Client: Which surface of the target does this minibinder cover? The target is the iron-binding protein IscA from Desulfarculaceae.

Target sequence: MMEVTPAASEALKAVMAEKNLEPPIRIFLQSGCSGSQLAMGVDQARDGDDTYDVDGISYVIEAKLAEVVGDMKLDYLTDAEQQGFMLSSSKPLPQPESSSCGSCSSCGC

Starting binder, 88 residues: SPHPSANPAAQAVIYLIDNGKFKAAYELLKRIVAAGAMSEEDADVVEDAYDEAYEEAKDENEEARMYYLQFLLSLYAYKKKLKALKNS

Modelled complex:
């Protein structure tokens, strides 16, 4: 299940219309130095994707990933300290395993 | 020189985009946005650079596609933040 706030849908639609981008929007796991985060990109649906339609926009996610993250929420934050899009999950994201035996434990990325 | 009015932070992002370093460009953009180190005009110039790179690379470069929407959304929010500060 995916929730998209009205503010997020409106902002996303504005960006897509300006650039003539068309759904679907793929939600995927993007690894960083300090952990994984959910990200969005324009991509075609593939076999085995879960599909969510919210406010006329189609979102796709690999079914295995959808099962791992649980419920998702896309929000557009307008707090004085932070403004921007936030994509969150109800379950903790899987963390990538490093190939090192622990030599890079202090990476702050 | 592509944009003499663009500040060094914007020029660094454009350099990375032009060299196909889309992940690095996005990571740098996030730092610049957090610091408030670009004007709205600089943000437009950076956006135009990725628009061009995206059209050239989208069919053959997954990284270009993976970061484009994220890039656009970050700039959209940043420009709205700048406009809100101007109005207050």
């Amino acid at each position: 299940m995916m929730e998209v706030t009205p503010a997020a849908s409106e902002a996303l639609k504005a960006v897509m219309a300006e650039k003539n981008l068309e759904p679907p929007i793929r939600i995927f796991l993007q690894s960083g130095c300090s952990g994984s985060q959910l990200a969005m990109g324009v991509d075609q649906a593939r076999d085995g994707d879960d599909t969510y339609d919210v406010d006329g926009i189609s979102y796709v996610i690999e079914a295995k990933l959808a099962e791992v993250v649980g419920d998702m929420k896309l929000d557009y934050l307008t707090d004085a300290e932070q403004q921007g899009f936030m994509l969150s999950s109800s379950k903790p994201l899987p963390q990538p395993e490093s190939s090192s035996c622990g030599s890079c434990s202090s990476c702050g990325c | 020189s592509p944009h003499p009015s663009a500040n060094p932070a914007a020029q660094a992002v454009i350099y990375l985009i032009d060299n196909g370093k889309f992940k690095a460009a996005y990571e740098l953009l996030k730092r610049i946005v957090a610091a408030g180190a670009m004007s709205e005009e600089d943000a437009d110039v950076v956006e135009d650079a990725y628009d061009e790179a995206y059209e050239e690379a989208k069919d053959e470069n997954e990284e270009a596609r993976m970061y484009y929407l994220q890039f656009l959304l970050s700039l959209y929010a940043y420009k709205k933040k700048l406009k809100a500060l101007k109005n207050s």

Consultant: It covers a largely hydrophobic patch where a target helix meets neighbouring strands. The binder's fourth helix lays L69, L72, L73 and Y76 over target residues including L12, V15, I25, M40 and F85. From its third helix, E47 and D51 form salt bridges with target K19. None of these binders has been made or assayed, so structures and outcomes alike are computed.

Client: The first round is N7S, E27M and E60T. Which bin does it fall in: stronger binder, weaker binder or no change?

Consultant: No change is predicted, so the start remains the incumbent. Binder loop positions 7 and 60 have no lasting contact before or after. On helix 2, M27 only grazes target Q30 and Q37, polar residues that probably offer methionine little.

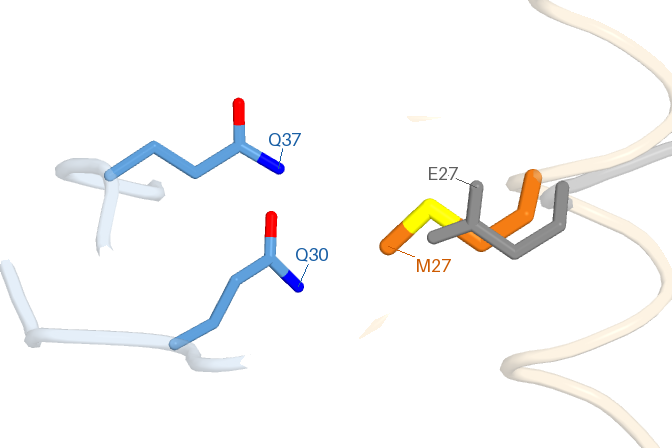
E27M beside target Q30 and Q37, with the old side chain gray, the new one orange and target residues blue. These views use one predicted model apiece and draw its polar contacts as dashes; the text goes by what most predictions agree on, which may be fewer bonds.

Client: After E62Y, A84K and S88Q, does the binder attach better?

Consultant: Yes, it is predicted to attach better, and all three changes carry forward. On helix 4, E62 has no steady partner, whereas Y62 rests against target D43 and hydrogen-bonds to both D43 and R46. A neutral ring with a hydroxyl plausibly suits that mixed-charge pair. Binder K84 reaches the backbone of target T78 with a hydrogen bond that alanine lacks, while position 88 stays free. The credit cannot be divided among them.

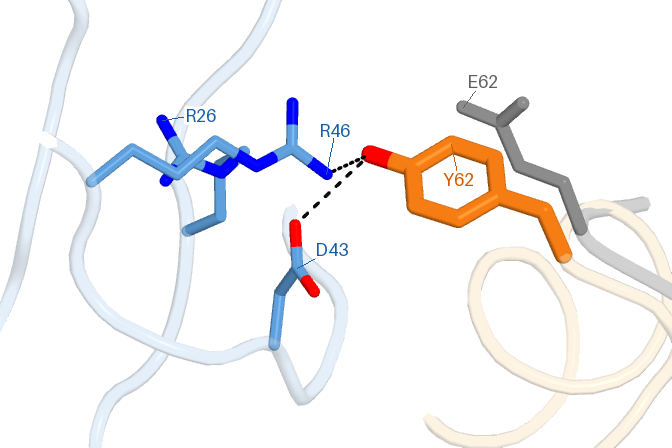
E62Y with target R26, D43 and R46.

Client: Are K23Y and A77G predicted to strengthen or weaken binding?

Consultant: To weaken it, so the incumbent stays. On helix 2, K23Y trades a hydrogen bond to target S31 for packing against target Q30. On helix 4, A77G removes a methyl group that rests on target Q83, and glycine generally destabilizes helices. Binder Y62 also loses its bond to target R46. Either change could be responsible.

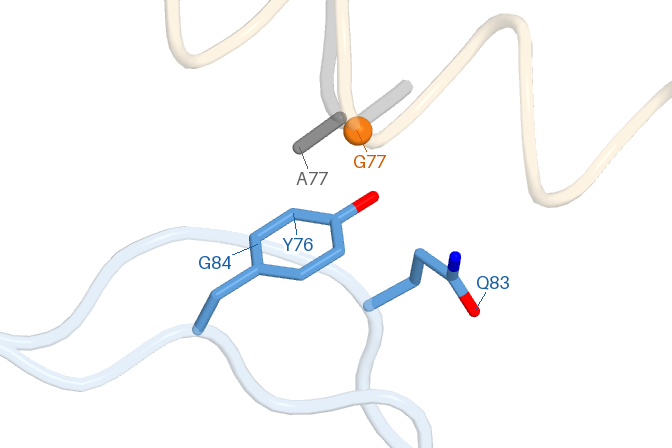
A77G with target Y76, Q83 and G84.

Client: True or false: E60T with K81R would boost affinity.

Consultant: True, predicted affinity goes up, and both are kept. The contacts do not explain it. Loop position 60 remains unengaged, and on helix 4 the lysine's packing against target Q83 gives way to an arginine that only brushes target E81.

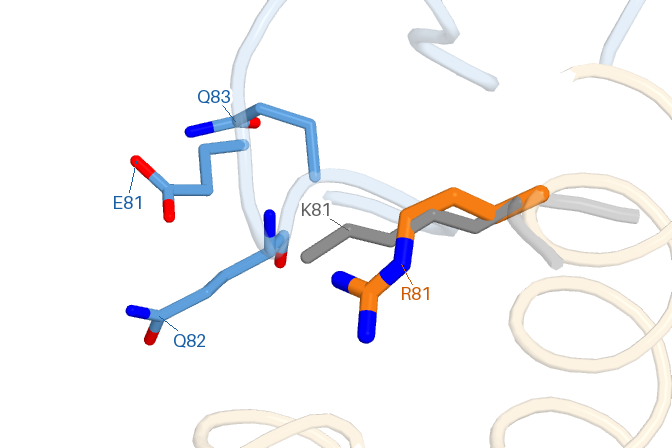
K81R with target E81, Q82 and Q83.

Client: Relative to the incumbent, is the A34H, Y62K and Q70R variant tighter or looser?

Consultant: Looser in the model, and it is dropped. K62 keeps none of the tyrosine's contacts with target D43 and R46, and binder R65 loses its salt bridge to that aspartate. On helix 4, R70 retains glutamine's contact with target A39 and adds hydrogen bonds to target Q30 and the M40 backbone, apparently without making up the loss. Position 34, on helix 2, stays out of contact.

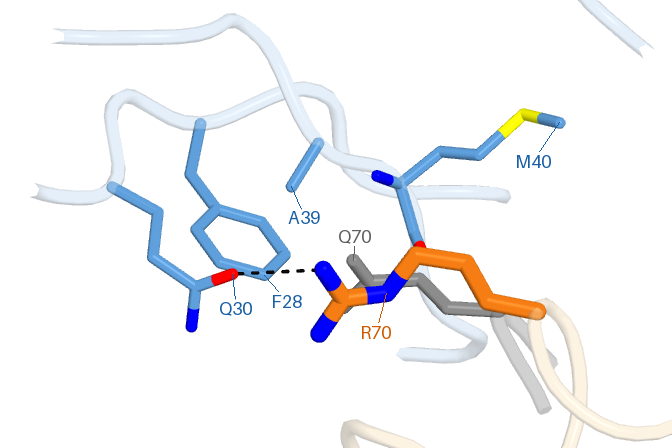
Q70R with target F28, Q30, A39 and M40.

Client: How would you sort Y62E with Q70G: stronger, weaker or no change?

Consultant: Weaker, by prediction, so neither is kept. Restoring glutamate at 62 leaves a glancing contact with target R46 in place of the tyrosine's hydrogen bonds, and its charge may sit poorly near target D43. G70 gives up the packing on target A39 and may also loosen helix 4.

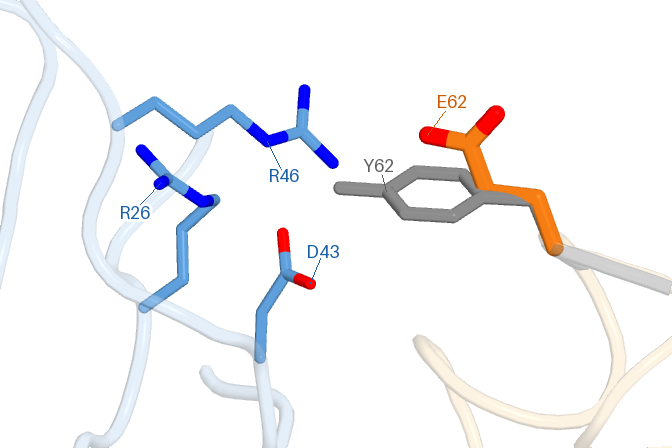
Y62E with target R26, D43 and R46.

Client: Does the binder attach better with A34N, R65T and Q70T?

Consultant: No, it is expected to attach less well, and the incumbent stands. Binder R65, on helix 4, bonds to the backbone of target V42 and pairs with target D43; the short, uncharged threonine does neither. T70 still meets target A39 and gains a backbone hydrogen bond with target M40, while position 34 remains idle. Losing the arginine is the likeliest cause, though it is not isolated.

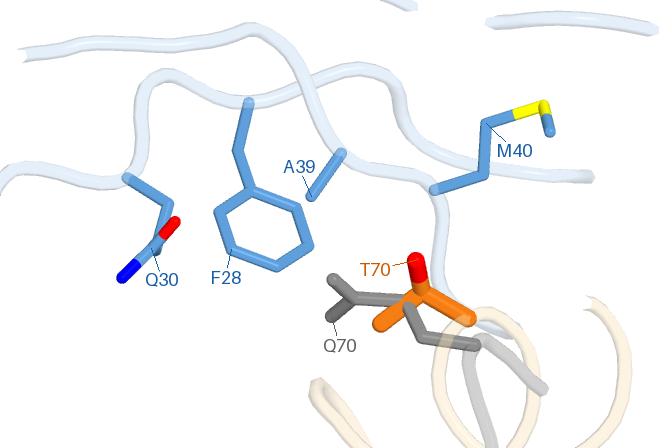
Q70T with target F28, Q30, A39 and M40.

Client: Would Y54W, Y62W and Y68I strengthen or weaken binding?

Consultant: They are predicted to weaken it greatly and are discarded. W62 still leans on target D43 but loses the hydrogen bonds to D43 and R46, suggesting that a ring alone is insufficient. W54 on helix 3 and I68 on helix 4 both keep the tyrosines' contact with target L21, and W54 adds target V42. The contacts only partly explain so large a drop.

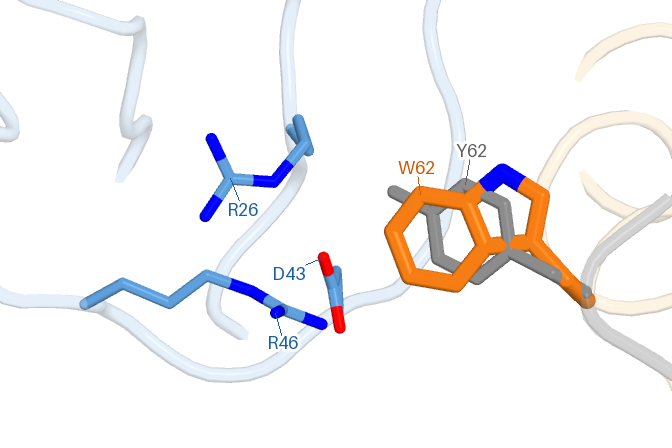
Y62W with target R26, D43 and R46.

Client: True or false: K30I, L73W and A77S would raise affinity.

Consultant: False; computed affinity falls sharply, and the incumbent holds. Binder L73 nestles against target L12, V15 and F85. Tryptophan leaves L12 and spreads to target A11 and Y76, and its bulk may displace helix 4, since binder Y62 also lets go of target D43. S77 is as marginal a contact as the alanine, and I30 loses only a faint touch on target Q37.

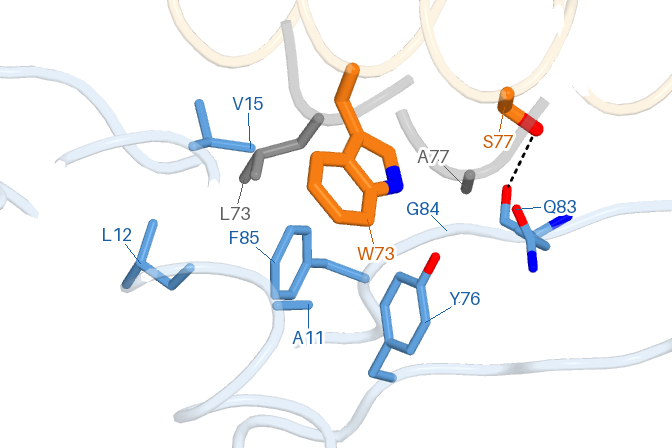
L73W and A77S with target A11, L12, V15, Y76, Q83, G84 and F85.

Client: Is the Y68L, L73V and R81L variant tighter or looser than the incumbent?

Consultant: Much looser, as modelled, so it is set aside. V73 keeps target V15 and F85 but exchanges target L12 for Y76; it may be too small for the space. L68 still meets target L21, yet binder Y54 loses that contact. L81 packs against target A80 and Q83, where arginine hardly engages. No single change can be blamed.

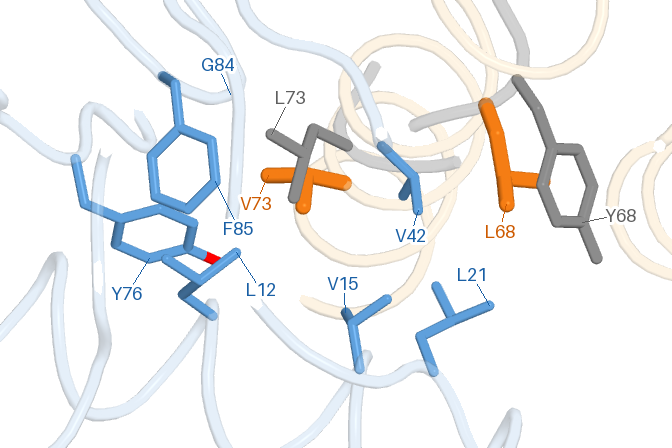
L73V and Y68L with target L12, V15, L21, V42, Y76, G84 and F85.

Client: Which bin takes E27S, A34N and R81H: stronger, weaker or no change?

Consultant: No change in predicted binding, and the incumbent remains. S27 sheds only fleeting contacts with target S31 to C33 and Q37, and position 34 has none either way. H81 settles on target Q83 instead of skimming target E81. These peripheral positions seem tolerant.

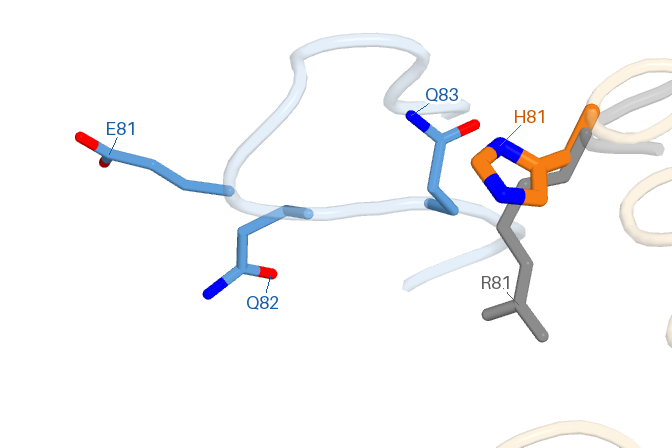
R81H with target E81, Q82 and Q83.

Client: After E47D, L69Q and Y76L, does the binder attach better?

Consultant: No, it is predicted to attach far less well, and nothing is kept. The model cannot place this variant reliably, so only the old contacts offer clues. Binder L69 sits among target L12, I25, M40 and G41, where burying a polar glutamine is probably costly. Binder Y76 covers target A11, V15 and Y76, and binder E47 pairs with target K19; shorter replacements could compromise both.

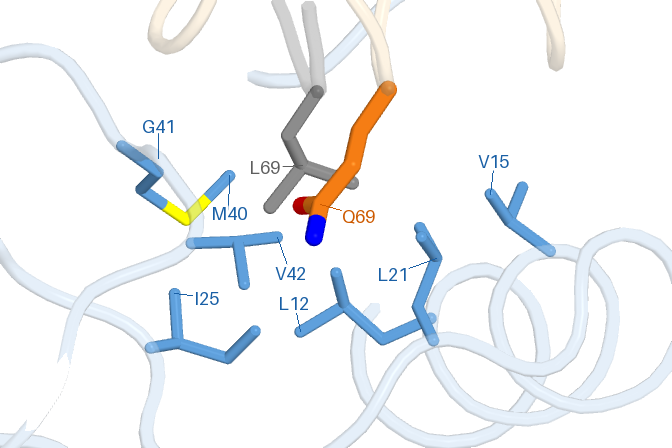
L69Q with target L12, V15, L21, I25, M40, G41 and V42.

Client: Do P4Y, D48K and K86R strengthen or weaken binding?

Consultant: They are predicted to strengthen it, and all three join the incumbent. They sit in a loop, helix 3 and helix 4 respectively, with no stable target contact before or after, so the contacts give no explanation. An effect on the binder's fold or overall charge is conceivable.

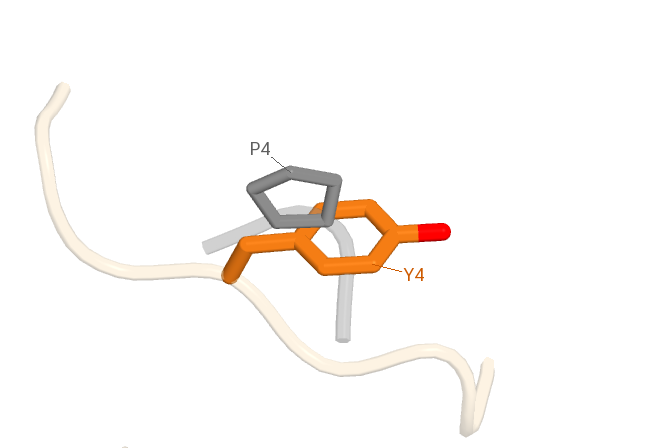
P4Y, with no target residue near enough to be drawn.

Client: True or false: L69I with L72M would boost affinity.

Consultant: False; modelled affinity goes down, so both leucines stay. I69 loses target I25 while picking up target L21 and V42. M72 keeps target K19 but leaves V15, and binder Y62 loses its hydrogen bonds to target D43 and R46. Both replacements are hydrophobic, which suggests that shape also matters in the middle of helix 4.

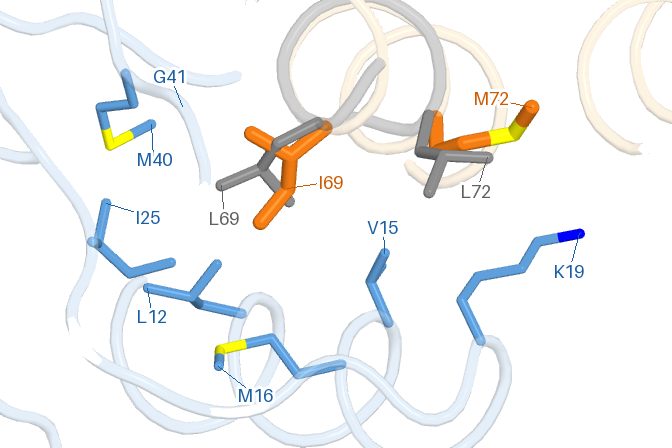
L69I and L72M with target L12, V15, M16, K19, I25, M40 and G41.

Client: With Q70M and L73I, is the binder tighter or looser than the incumbent?

Consultant: Neither; predicted affinity about matches, and the incumbent is retained. M70 adds target M40 to the existing A39 contact. I73 holds target V15 and F85 but loses L12. Tryptophan and valine lose L12 too, so side-chain size may matter more here than that one contact, unless M70 is compensating.

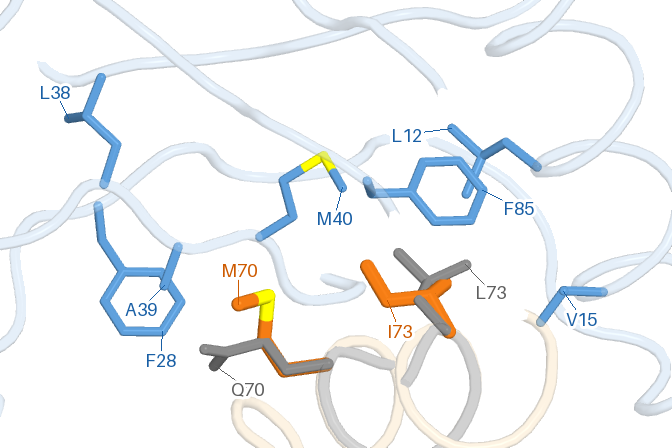
L73I and Q70M with target L12, V15, F28, L38, A39, M40 and F85.

Client: Where do E27S, Y62R and Y68K belong: stronger, weaker or no change?

Consultant: Much weaker, by prediction, and they are rejected. R62 loses the tyrosine's hold on target D43 and R46, and binder R65 loses its salt bridge. Charged K68 scarcely reaches target L21, where tyrosine packs, and binder Y54 comes off that leucine too. E27S removes only faint contacts and also appears in a neutral round, so the other two changes are likelier causes.

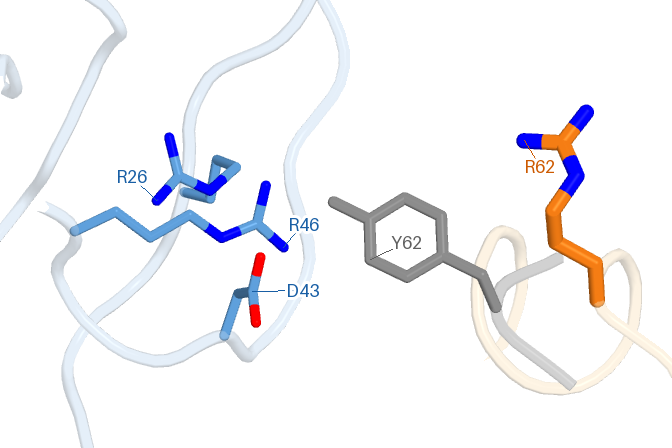
Y62R with target R26, D43 and R46.

Client: Which design is best overall?

Consultant: The one carrying P4Y, D48K, E60T, E62Y, K81R, A84K, K86R and S88Q. Its predicted binding is far better than the start's, and its interface is modelled with confidence.

Final binder: SPHYSANPAAQAVIYLIDNGKFKAAYELLKRIVAAGAMSEEDADVVEKAYDEAYEEAKDTNYEARMYYLQFLLSLYAYKKRLKKLRNQ

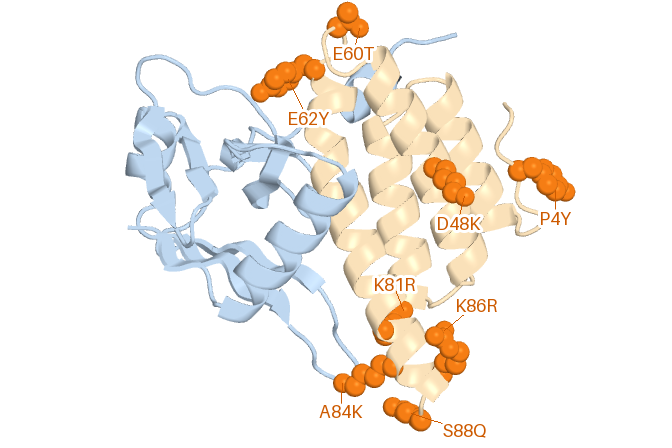
The final complex, with the target pale blue, the binder pale orange and side chains that differ from the start as orange spheres.

Client: What does this target want from a binder?

Consultant: The predictions favor a hydrophobic face on helix 4: leucines at binder 69, 72 and 73 over target L12, V15, I25 and F85, with binder Y76 alongside. Isoleucine at 73 is tolerated together with M70. They also favor binder Y54 and Y68 against target L21; every variant replacing Y68 fares far worse, though always with other changes.

Around that core, they favor polar side chains with reach: binder Y62 for target D43 and R46, binder R65 for target V42 and D43, and binder K84 for the backbone of target T78. Acids at binder 47 and 51 pair with target K19.

They disfavor variants with charge or tryptophan at binder 62, glycine at 70 or 77, glutamine at 69, or a larger or smaller side chain at 73. Because the changes come in groups, each of these preferences is an inference.